# Fitting a nanobody to an ArsR family regulator

The site on this ArsR family transcriptional regulator mixes greasy and charged side chains on a mostly helical surface. Covering it pushes water away from both kinds, so a binder has to match the nonpolar shapes without stranding the polar groups.

Target sequence: MIVVPDKTMKLKYSIIGAGSRILKELDTPQTVSSLWEKVRHSDEVGTFDKYVLILDFLYALGLIEFKEGLLKKVNKNDKEGQMR

The binder is a nanobody (VHH), starting from: QVQLQESGGGLVQPGGSLRLSCAASGSTSNIKSIGWYRQVPGKERELVATIIGEDIKVFADSARGRFTISRGNAKNTVYLQMNNLKPEDTAVYYCWSRVIGDTIIETWGQGTQVTVSS

Structure prediction before any mutation:
């Protein structure tokens, strides 16, 4: 997966960093609202609009999924034996 | 409500190019992500490329280096430029958007057929 450089690089790096923070909080499946309450006060996330962009980024990378009303991490050990 | 309409599909020879267009209509100001998936019959839809927010672009490995994604000037149209097409690119290509709020809403176009064959 390739992130294309352009003039909004500060925003892209902010979203990448915040994605790691959100993944750490998603240690158990939970609702969009529940996860938002855990991360909303973080400077890395900041606003609900930015939170949504981070979630979309994680979806596009295949790192999270939405099942049965809950956000979940995608377990990489369940994928084919493809390496990083 | 958002509605998505694809165009630009067709038959092309290997090595050729096609440009797909997706026109979004309705309540488009709520779209945060828009892009393209494709589906070969009997397989699940797979990501090709997406734009997240204003200009964050994500590509599947199969598209990297051959495809580009862009918005039109009015921001209601998204283009997928497909170059150096191969027979394995043959699929129905769907425009797709996602809105995340208190639940997740996905919108899909009807699809446009791309066939790469000599």
């Amino acid at each position: 997966m390739i992130v294309v450089p352009d003039k909004t690089m500060k925003l892209k790096y902010s979203i990448i960093g915040a994605g790691s923070r959100i993944l750490k909080e998603l240690d158990t499946p939970q609702t969009v609202s529940s996860l938002w309450e855990k991360v909303r006060h973080s400077d890395e996330v900041g606003t609900f609009d930015k939170y949504v962009l981070i979630l979309d980024f994680l979806y596009a990378l295949g790192l999270i999924e939405f099942k049965e009303g809950l956000l979940k991490k995608v377990n990489k050990n369940d994928k084919e034996g493809q390496m990083r | 409500q958002v509605q998505l309409q694809e165009s630009g599909g067709g038959l092309v020879q290997p090595g050729g190019s096609l440009r797909l267009s997706c026109a979004a209509s309705g309540s488009t100001s709520n779209i945060k992500s828009i892009g393209w998936y494709r589906q070969v019959p009997g397989k699940e839809r797979e990501l090709v490329a997406t734009i997240i927010g204003e200009d964050i672009k994500v590509f599947a490995d199969s598209a990297r280096g051959r495809f580009t994604i862009s918005r039109g000037n009015a921001k209601n149209t998204v283009y997928l430029q497909m170059n150096n097409l191969k027979p394995e690119d043959t699929a129905v290509y769907y425009c797709w958007s996602r809105v995340i709020g208190d639940t997740i809403i996905e919108t899909w176009g009807q699809g446009t057929q791309v066939t790469v064959s000599s």

Every structure here, and every gain, loss or tie, is a computational estimate rather than a measurement. Numbering runs sequentially along each chain, with no antibody scheme. All edits are in the binder, and each variant is compared with the parent sequence, meaning the best design so far.

## CDR3 and the aromatic surface

The variant with Val99Ala, Asp102Ser and Ile104Trp is predicted to bind better and becomes the parent sequence. Ile104 rests only on target Phe66, whereas tryptophan spreads over target Leu55, Tyr59, Phe66 and Leu71. The pose shifts, and binder Trp96 also meets target Tyr59. Ala99 has no steady contact, and Ser102 just brushes target Ser33. Broader hydrophobic burial is a plausible explanation, but no edit is isolated.

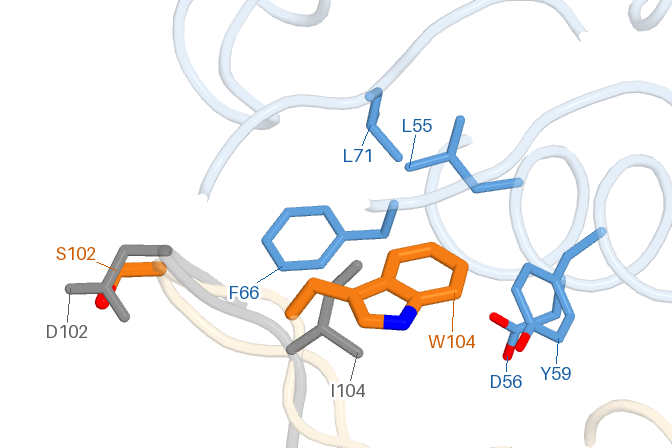
Ile104Trp and Asp102Ser with target Leu55, Tyr59, Phe66 and Leu71, showing old side chains in gray, new ones in orange and target residues in blue. In every panel, a dashed line is a polar contact in that particular model; the text follows the consensus of the predictions, so the two can differ.

Val58Ile, in CDR2, ranks lower. Both side chains lie against target Phe57 and Ala60, so the contacts do not explain the drop.

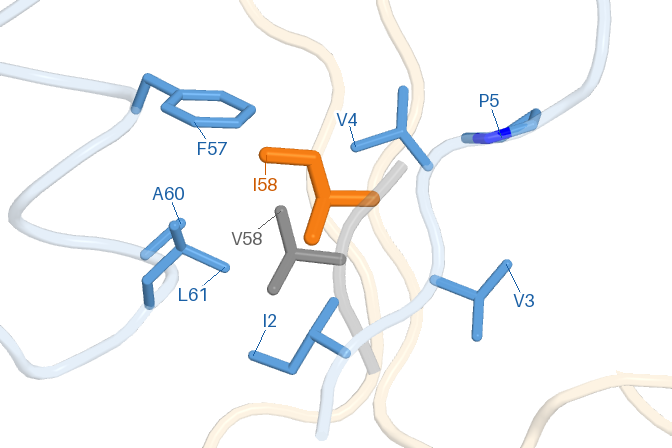
Val58Ile with target Phe57, Ala60 and Leu61.

Trp104Leu leaves computed binding about level, and the parent sequence keeps tryptophan. Leucine leaves the aromatic patch for target Val32 and Val52, while binder Lys32 gains a salt bridge to target Asp49 and binder Trp96 reaches target Asp56. These contacts may compensate, so tryptophan is apparently not the only workable choice.

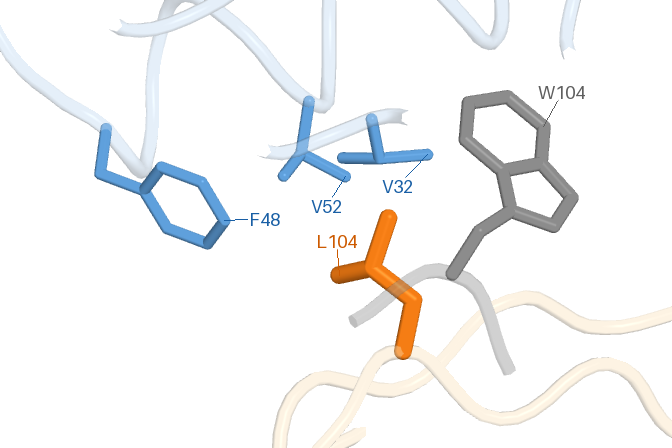
Trp104Leu with target Val32, Phe48 and Val52, the old binder laid onto the new pose.

## The loops around target Asp56 and Tyr59

Together, Asp55Ser, Phe59Leu, Arg98Asp and Glu106Asp are predicted to weaken binding sharply, and no reliable pose emerges. In the parent sequence, Arg98 forms a salt bridge with target Asp56 and Glu106 hydrogen-bonds to target Tyr59. Putting an acid opposite an acid is the likeliest problem, though the other edits may contribute.

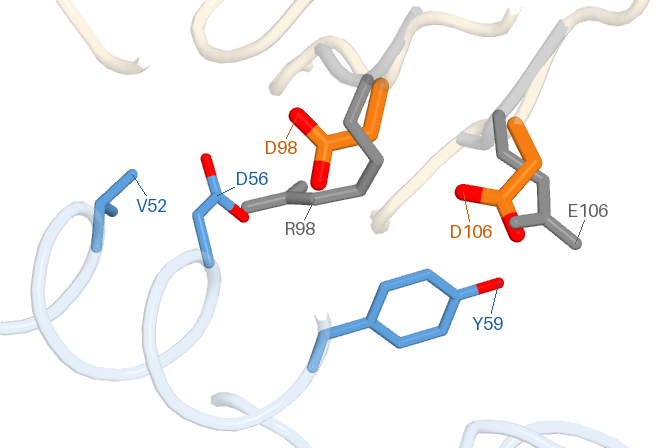
Arg98Asp and Glu106Asp with target Asp56 and Tyr59, the variant laid onto the earlier pose.

A variant carrying Ile52Thr, Ile56Phe and Trp104Tyr ranks far lower, also without a dependable pose. The edits disturb hydrophobic contacts in separate places: Ile52 on target Leu53, Asp56 and Phe57, Ile56 on target Leu11, and Trp104 on the aromatic patch. Their effects cannot be separated.

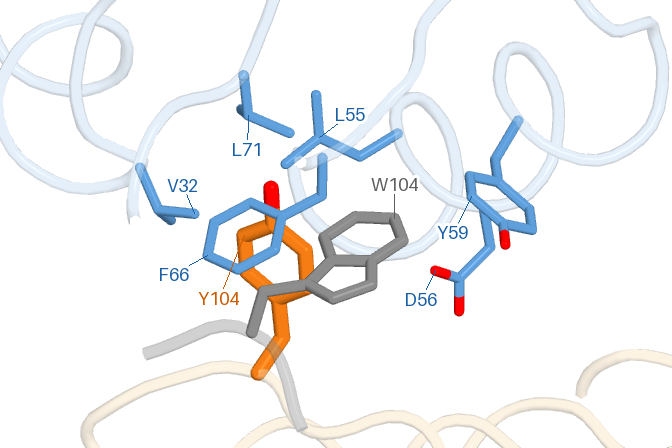
Trp104Tyr with target Leu55, Tyr59, Phe66 and Leu71, the variant laid onto the earlier pose.

With Phe59Leu, Trp96Phe, Ser102Asp and Glu106Ile, computed binding goes down. Phe96 stays on target Tyr59, Asp102 has no steady partner, and binder Leu59 and Arg64 reach target Ile2. Ile106 trades the hydrogen bond to target Tyr59 for nonpolar contact with that ring and target Phe66. Binder Ser33 also loses its hydrogen bond to target Asp56, so the added packing may not repay the polar losses.

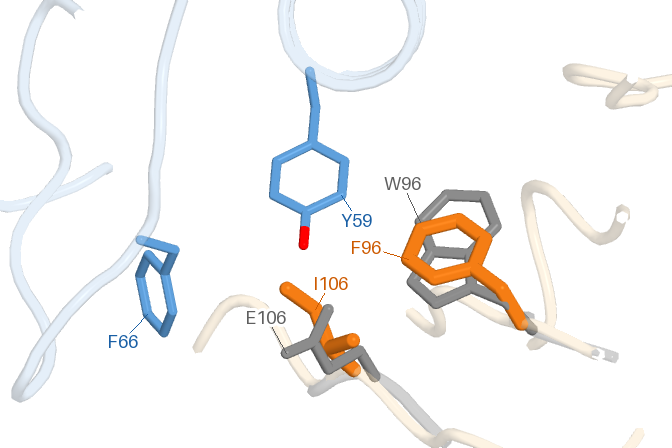
Glu106Ile and Trp96Phe with target Tyr59 and Phe66.

The Ser33Val variant is expected to be a weaker binder. Valine still sits against target Asp56 but has no hydroxyl to bond with it, probably leaving the carboxylate covered and less well satisfied. Nearby, binder Ile52 loses target Leu53 and binder Ile56 gains target Phe57.

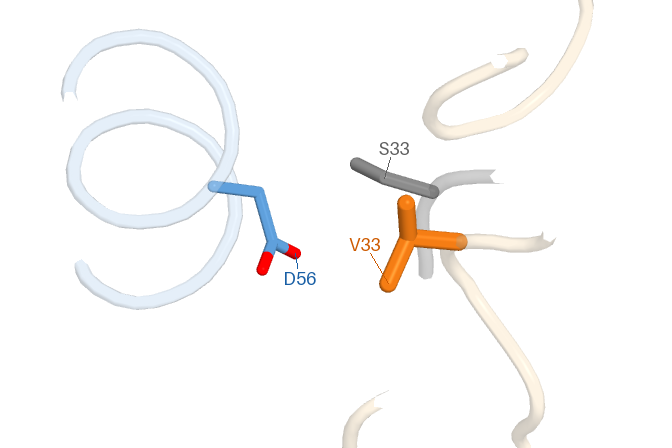
Ser33Val with target Asp56.

Combining Lys32Ser, Ser33Ala, Ile52Thr and Lys57Glu is predicted to weaken binding. Ser32 gains a hydrogen bond to target Asp56 while Ala33 loses one, and Thr52 gives up target Leu53 and Phe57. Glu57 only grazes the target. New contacts with target Leu11, Leu55 and Tyr59 seem not to offset the losses.

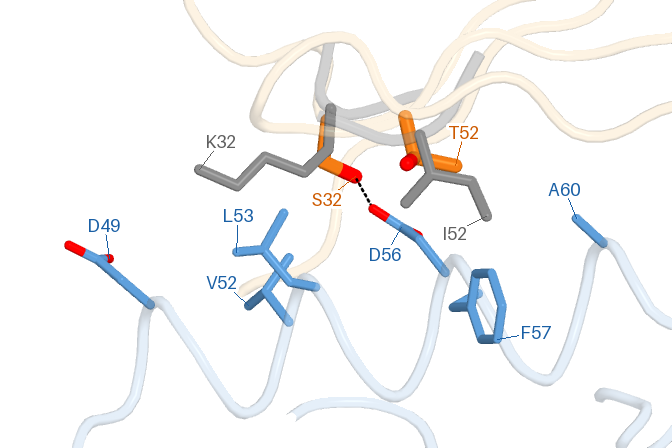
Ile52Thr and Lys32Ser with target Val52, Leu53, Asp56 and Phe57.

Ser33Thr, Asp55Ala and Gly101Asp rank about even with the parent sequence and are not kept. Threonine preserves the hydrogen bond to target Asp56, and the other edited positions make only glancing contact. Since threonine is shaped much like valine, this suggests that the hydroxyl is what matters at binder position 33.

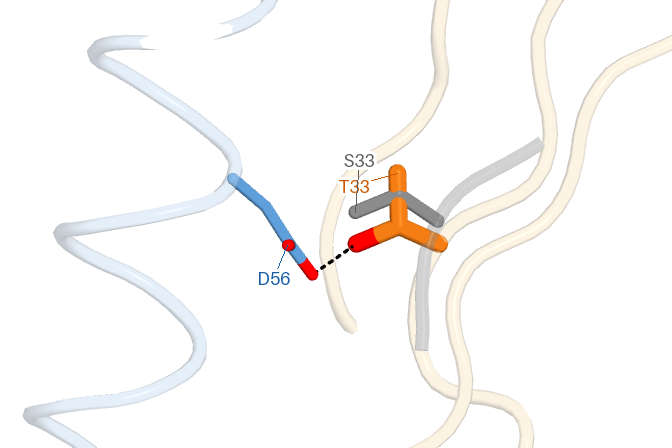
Ser33Thr with target Asp56.

The Lys32Tyr, Lys57Glu and Glu106Tyr variant is predicted to bind worse. Tyr32 loses lysine's contact with target Val52, while Glu57 gains a backbone hydrogen bond with target Lys12. Tyr106 bonds to target Asp56 and lies on target Tyr59 and Phe66, and binder Tyr37 bonds to the backbone of target Ala60. However, binder Trp104 slips off target Tyr59 and Leu71 and meets target Val52, so the new ring may be competing with it for space.

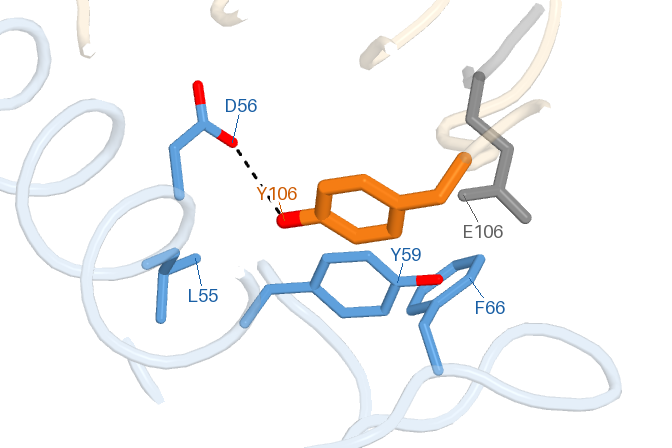
Glu106Tyr with target Asp56, Tyr59 and Phe66.

## CDR2 and the central target helix

Ile52Phe alone makes computed binding go down steeply, and the complex can no longer be placed with confidence. Isoleucine nestles against target Leu53, Asp56 and Phe57. Phenylalanine is also hydrophobic, so its larger, flat ring is probably the wrong shape for this spot.

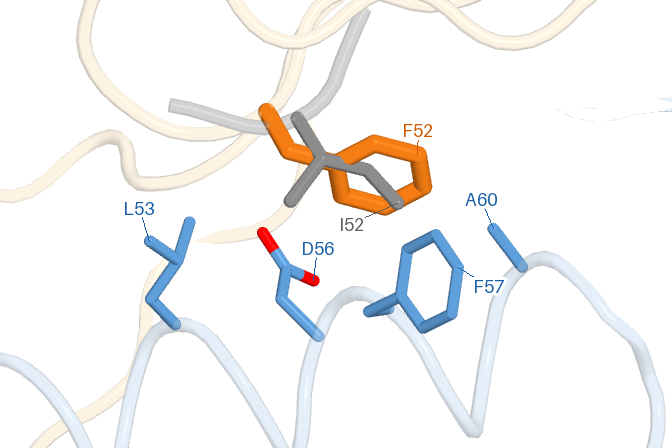
Ile52Phe with target Leu53, Asp56, Phe57 and Ala60.

Ser33Asn, Ile56Thr and Arg98Tyr give a variant that ranks much lower and has no trustworthy pose. It replaces the serine and arginine that engage target Asp56, and puts a more polar residue where Ile56 meets target Leu11. Disrupted pairing with the acid is a reasonable suspect.

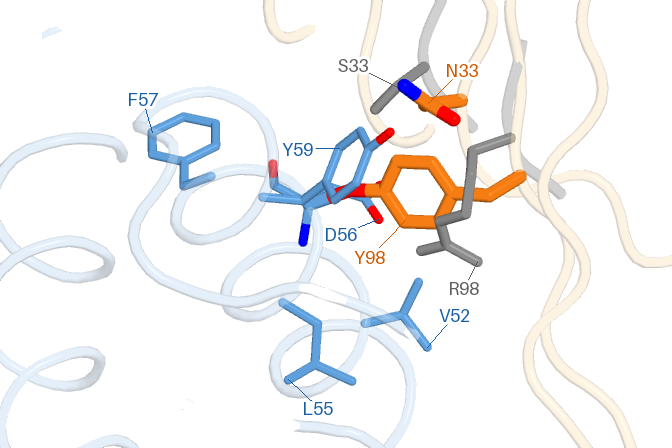
Arg98Tyr and Ser33Asn with target Asp56 and Tyr59.

The Thr50Leu variant is predicted to bind worse. Either residue only skims target Ala60, but the pose moves, perhaps to accommodate the bulkier leucine.

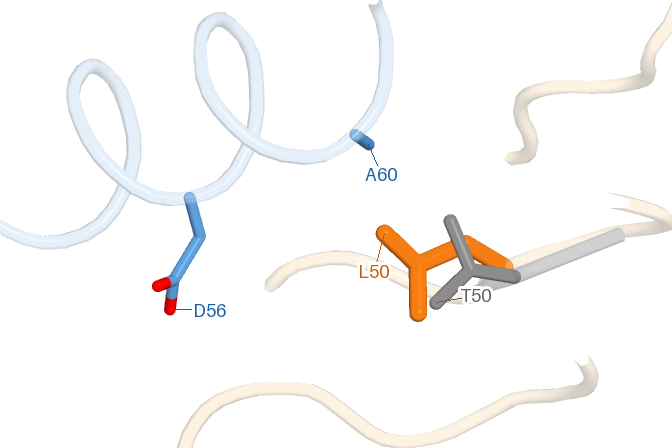
Thr50Leu with target Asp56 and Ala60.

With Ile52Val, Arg98Asn, Ile100Asn and Trp104Thr, the design is expected to be a far weaker binder, and its pose is uncertain. Ile100 has no steady contact to lose in this parent sequence. The other edits shrink the side chain on target Leu53 and Phe57, remove the charge facing target Asp56, and take the large ring off the aromatic patch. Any of these could matter.

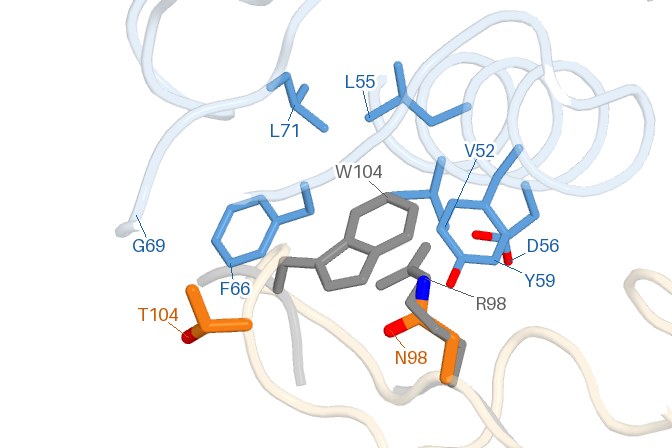
Trp104Thr and Arg98Asn with target Asp56, Tyr59, Phe66 and Leu71, the variant laid onto the earlier pose.

## CDR1 and the edges of the site

Lys32Ser on its own is predicted to strengthen binding and joins the parent sequence. Lysine leans on target Val52, whereas the short serine hydrogen-bonds to target Asp56, plausibly satisfying the covered acid more fully. The same edit appeared earlier in a lower-ranking combination, where its companions apparently masked the benefit.

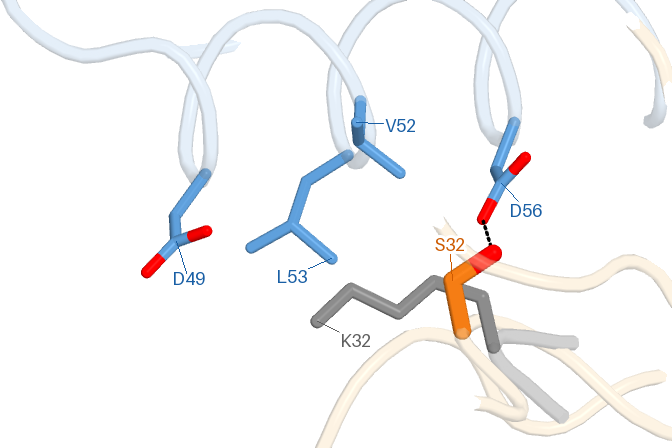
Lys32Ser with target Val52 and Asp56.

Adding Ser29Glu, Asn30Ser, Ile56Leu and Gly101Ser makes computed binding go up substantially, and all are carried forward. Ile56 contacts target Leu11, but leucine, which branches farther from the backbone, lies against target Lys12 and Phe57. Binder positions 29 and 30 have no steady contacts, and Ser101 remains peripheral. Binder Ile100 gains target Asp49 as binder Trp104 loses target Leu55. Leucine's fit is an appealing explanation, although the credit belongs to the set.

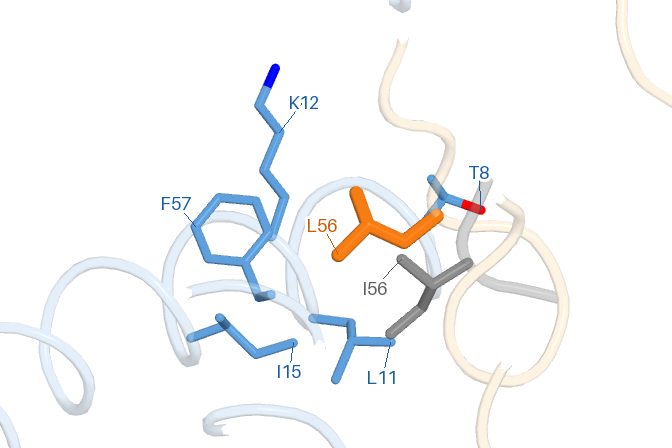
Ile56Leu with target Leu11, Lys12 and Phe57.

The Gly53Leu, Arg98Lys and Ser101Asp variant ranks far lower and yields no credible pose. Lysine keeps the charge facing target Asp56 but lacks arginine's flat, multi-donor head. Leucine also adds bulk where glycine just approaches target Leu53, and Asp101 puts a charge near target Val32, Phe48 and Val52. The result therefore does not show that lysine alone would fail.

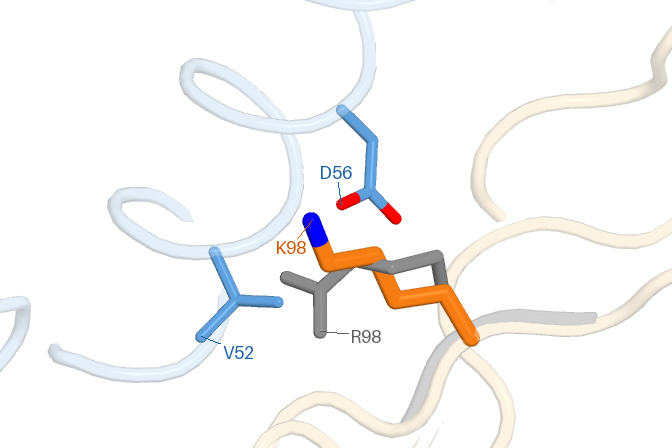
Arg98Lys with target Val52 and Asp56, the variant laid onto the earlier pose.

Ile52Met, Glu54Met and Phe59Val are predicted to weaken binding greatly. Met52 keeps target Asp56 and Phe57 but loses target Leu53. Met54 drops a faint contact with target Lys7, and Val59 has no steady contact. Binder Leu56 comes off target Phe57, and binder Ser102 loses a backbone hydrogen bond with target Ser33. Although binder Trp104 regains target Leu55, the CDR2 packing appears to loosen.

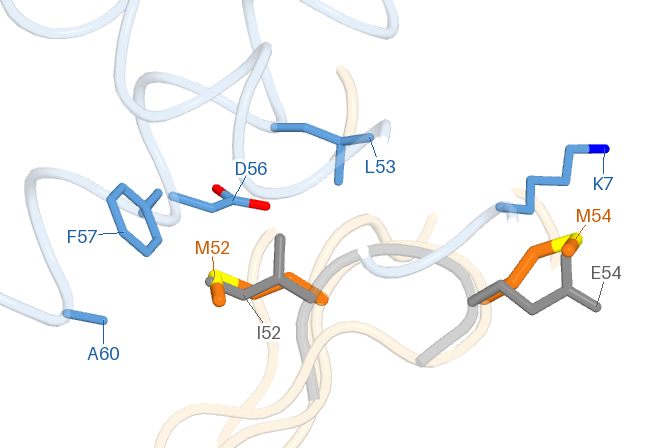
Ile52Met and Glu54Met with target Lys7, Leu53, Asp56 and Phe57.

With Ser32Ala, Leu56Ile and Ser101Thr, the variant is predicted to bind much worse. Alanine cannot hydrogen-bond to target Asp56, and Ile56 returns to target Leu11, leaving target Lys12 and Phe57. Thr101 stays peripheral, while binder Ile100 loses target Phe48. This fits useful roles for both Ser32 and Leu56 without separating them.

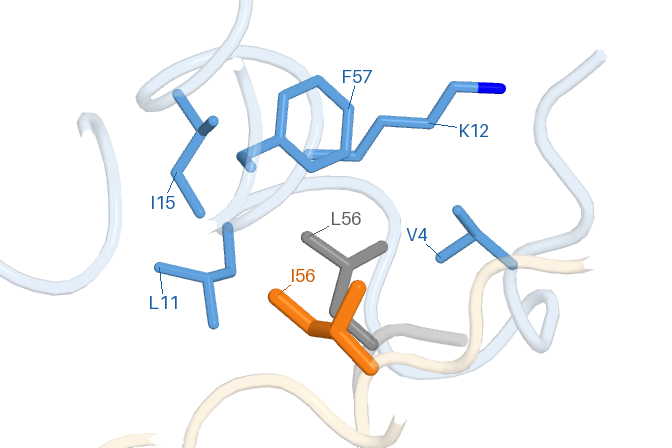
Leu56Ile with target Leu11, Lys12 and Phe57.

## The whole interface

The best design carries Ser29Glu, Asn30Ser, Lys32Ser, Ile56Leu, Val99Ala, Gly101Ser, Asp102Ser and Ile104Trp. It ranks far above the start, and its interface is predicted with confidence.

Final sequence: QVQLQESGGGLVQPGGSLRLSCAASGSTESISSIGWYRQVPGKERELVATIIGEDLKVFADSARGRFTISRGNAKNTVYLQMNNLKPEDTAVYYCWSRAISSTWIETWGQGTQVTVSS

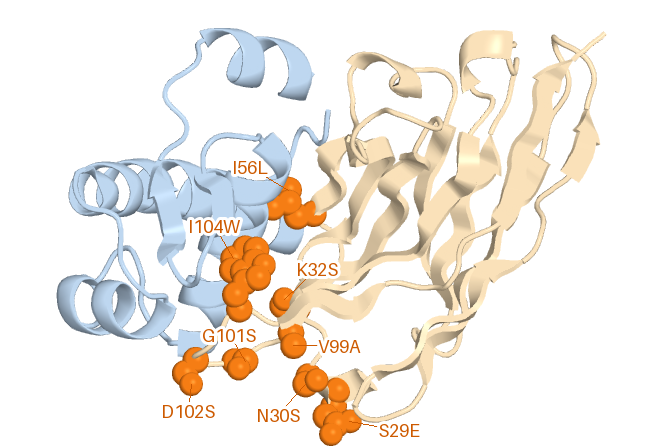
The final complex, with the target in pale blue, the binder in pale orange and side chains that differ from the start as orange spheres.

The predictions favor a binder that surrounds target Asp56 with polar partners: small hydroxyl side chains at binder positions 32 and 33, and a salt bridge from Arg98. Every variant that replaces this arginine loses its pose, though always alongside other edits.

Around that center, they favor closely fitted hydrophobic residues. In the binder, these are Ile52 on target Leu53 and Phe57, Leu56 on target Lys12 and Phe57, and Val58 on target Phe57 and Ala60. In CDR3, Ile100 covers target Phe48 and Val52, while Trp96 and Trp104 share target Tyr59. Trp104 also reaches target Val32, Phe66 and Leu71, although leucine there ranks about equally in an earlier parent sequence.

They disfavor removing the hydroxyls beside target Asp56, facing it with another acid, or adding bulk at binder positions 50, 52 and 58.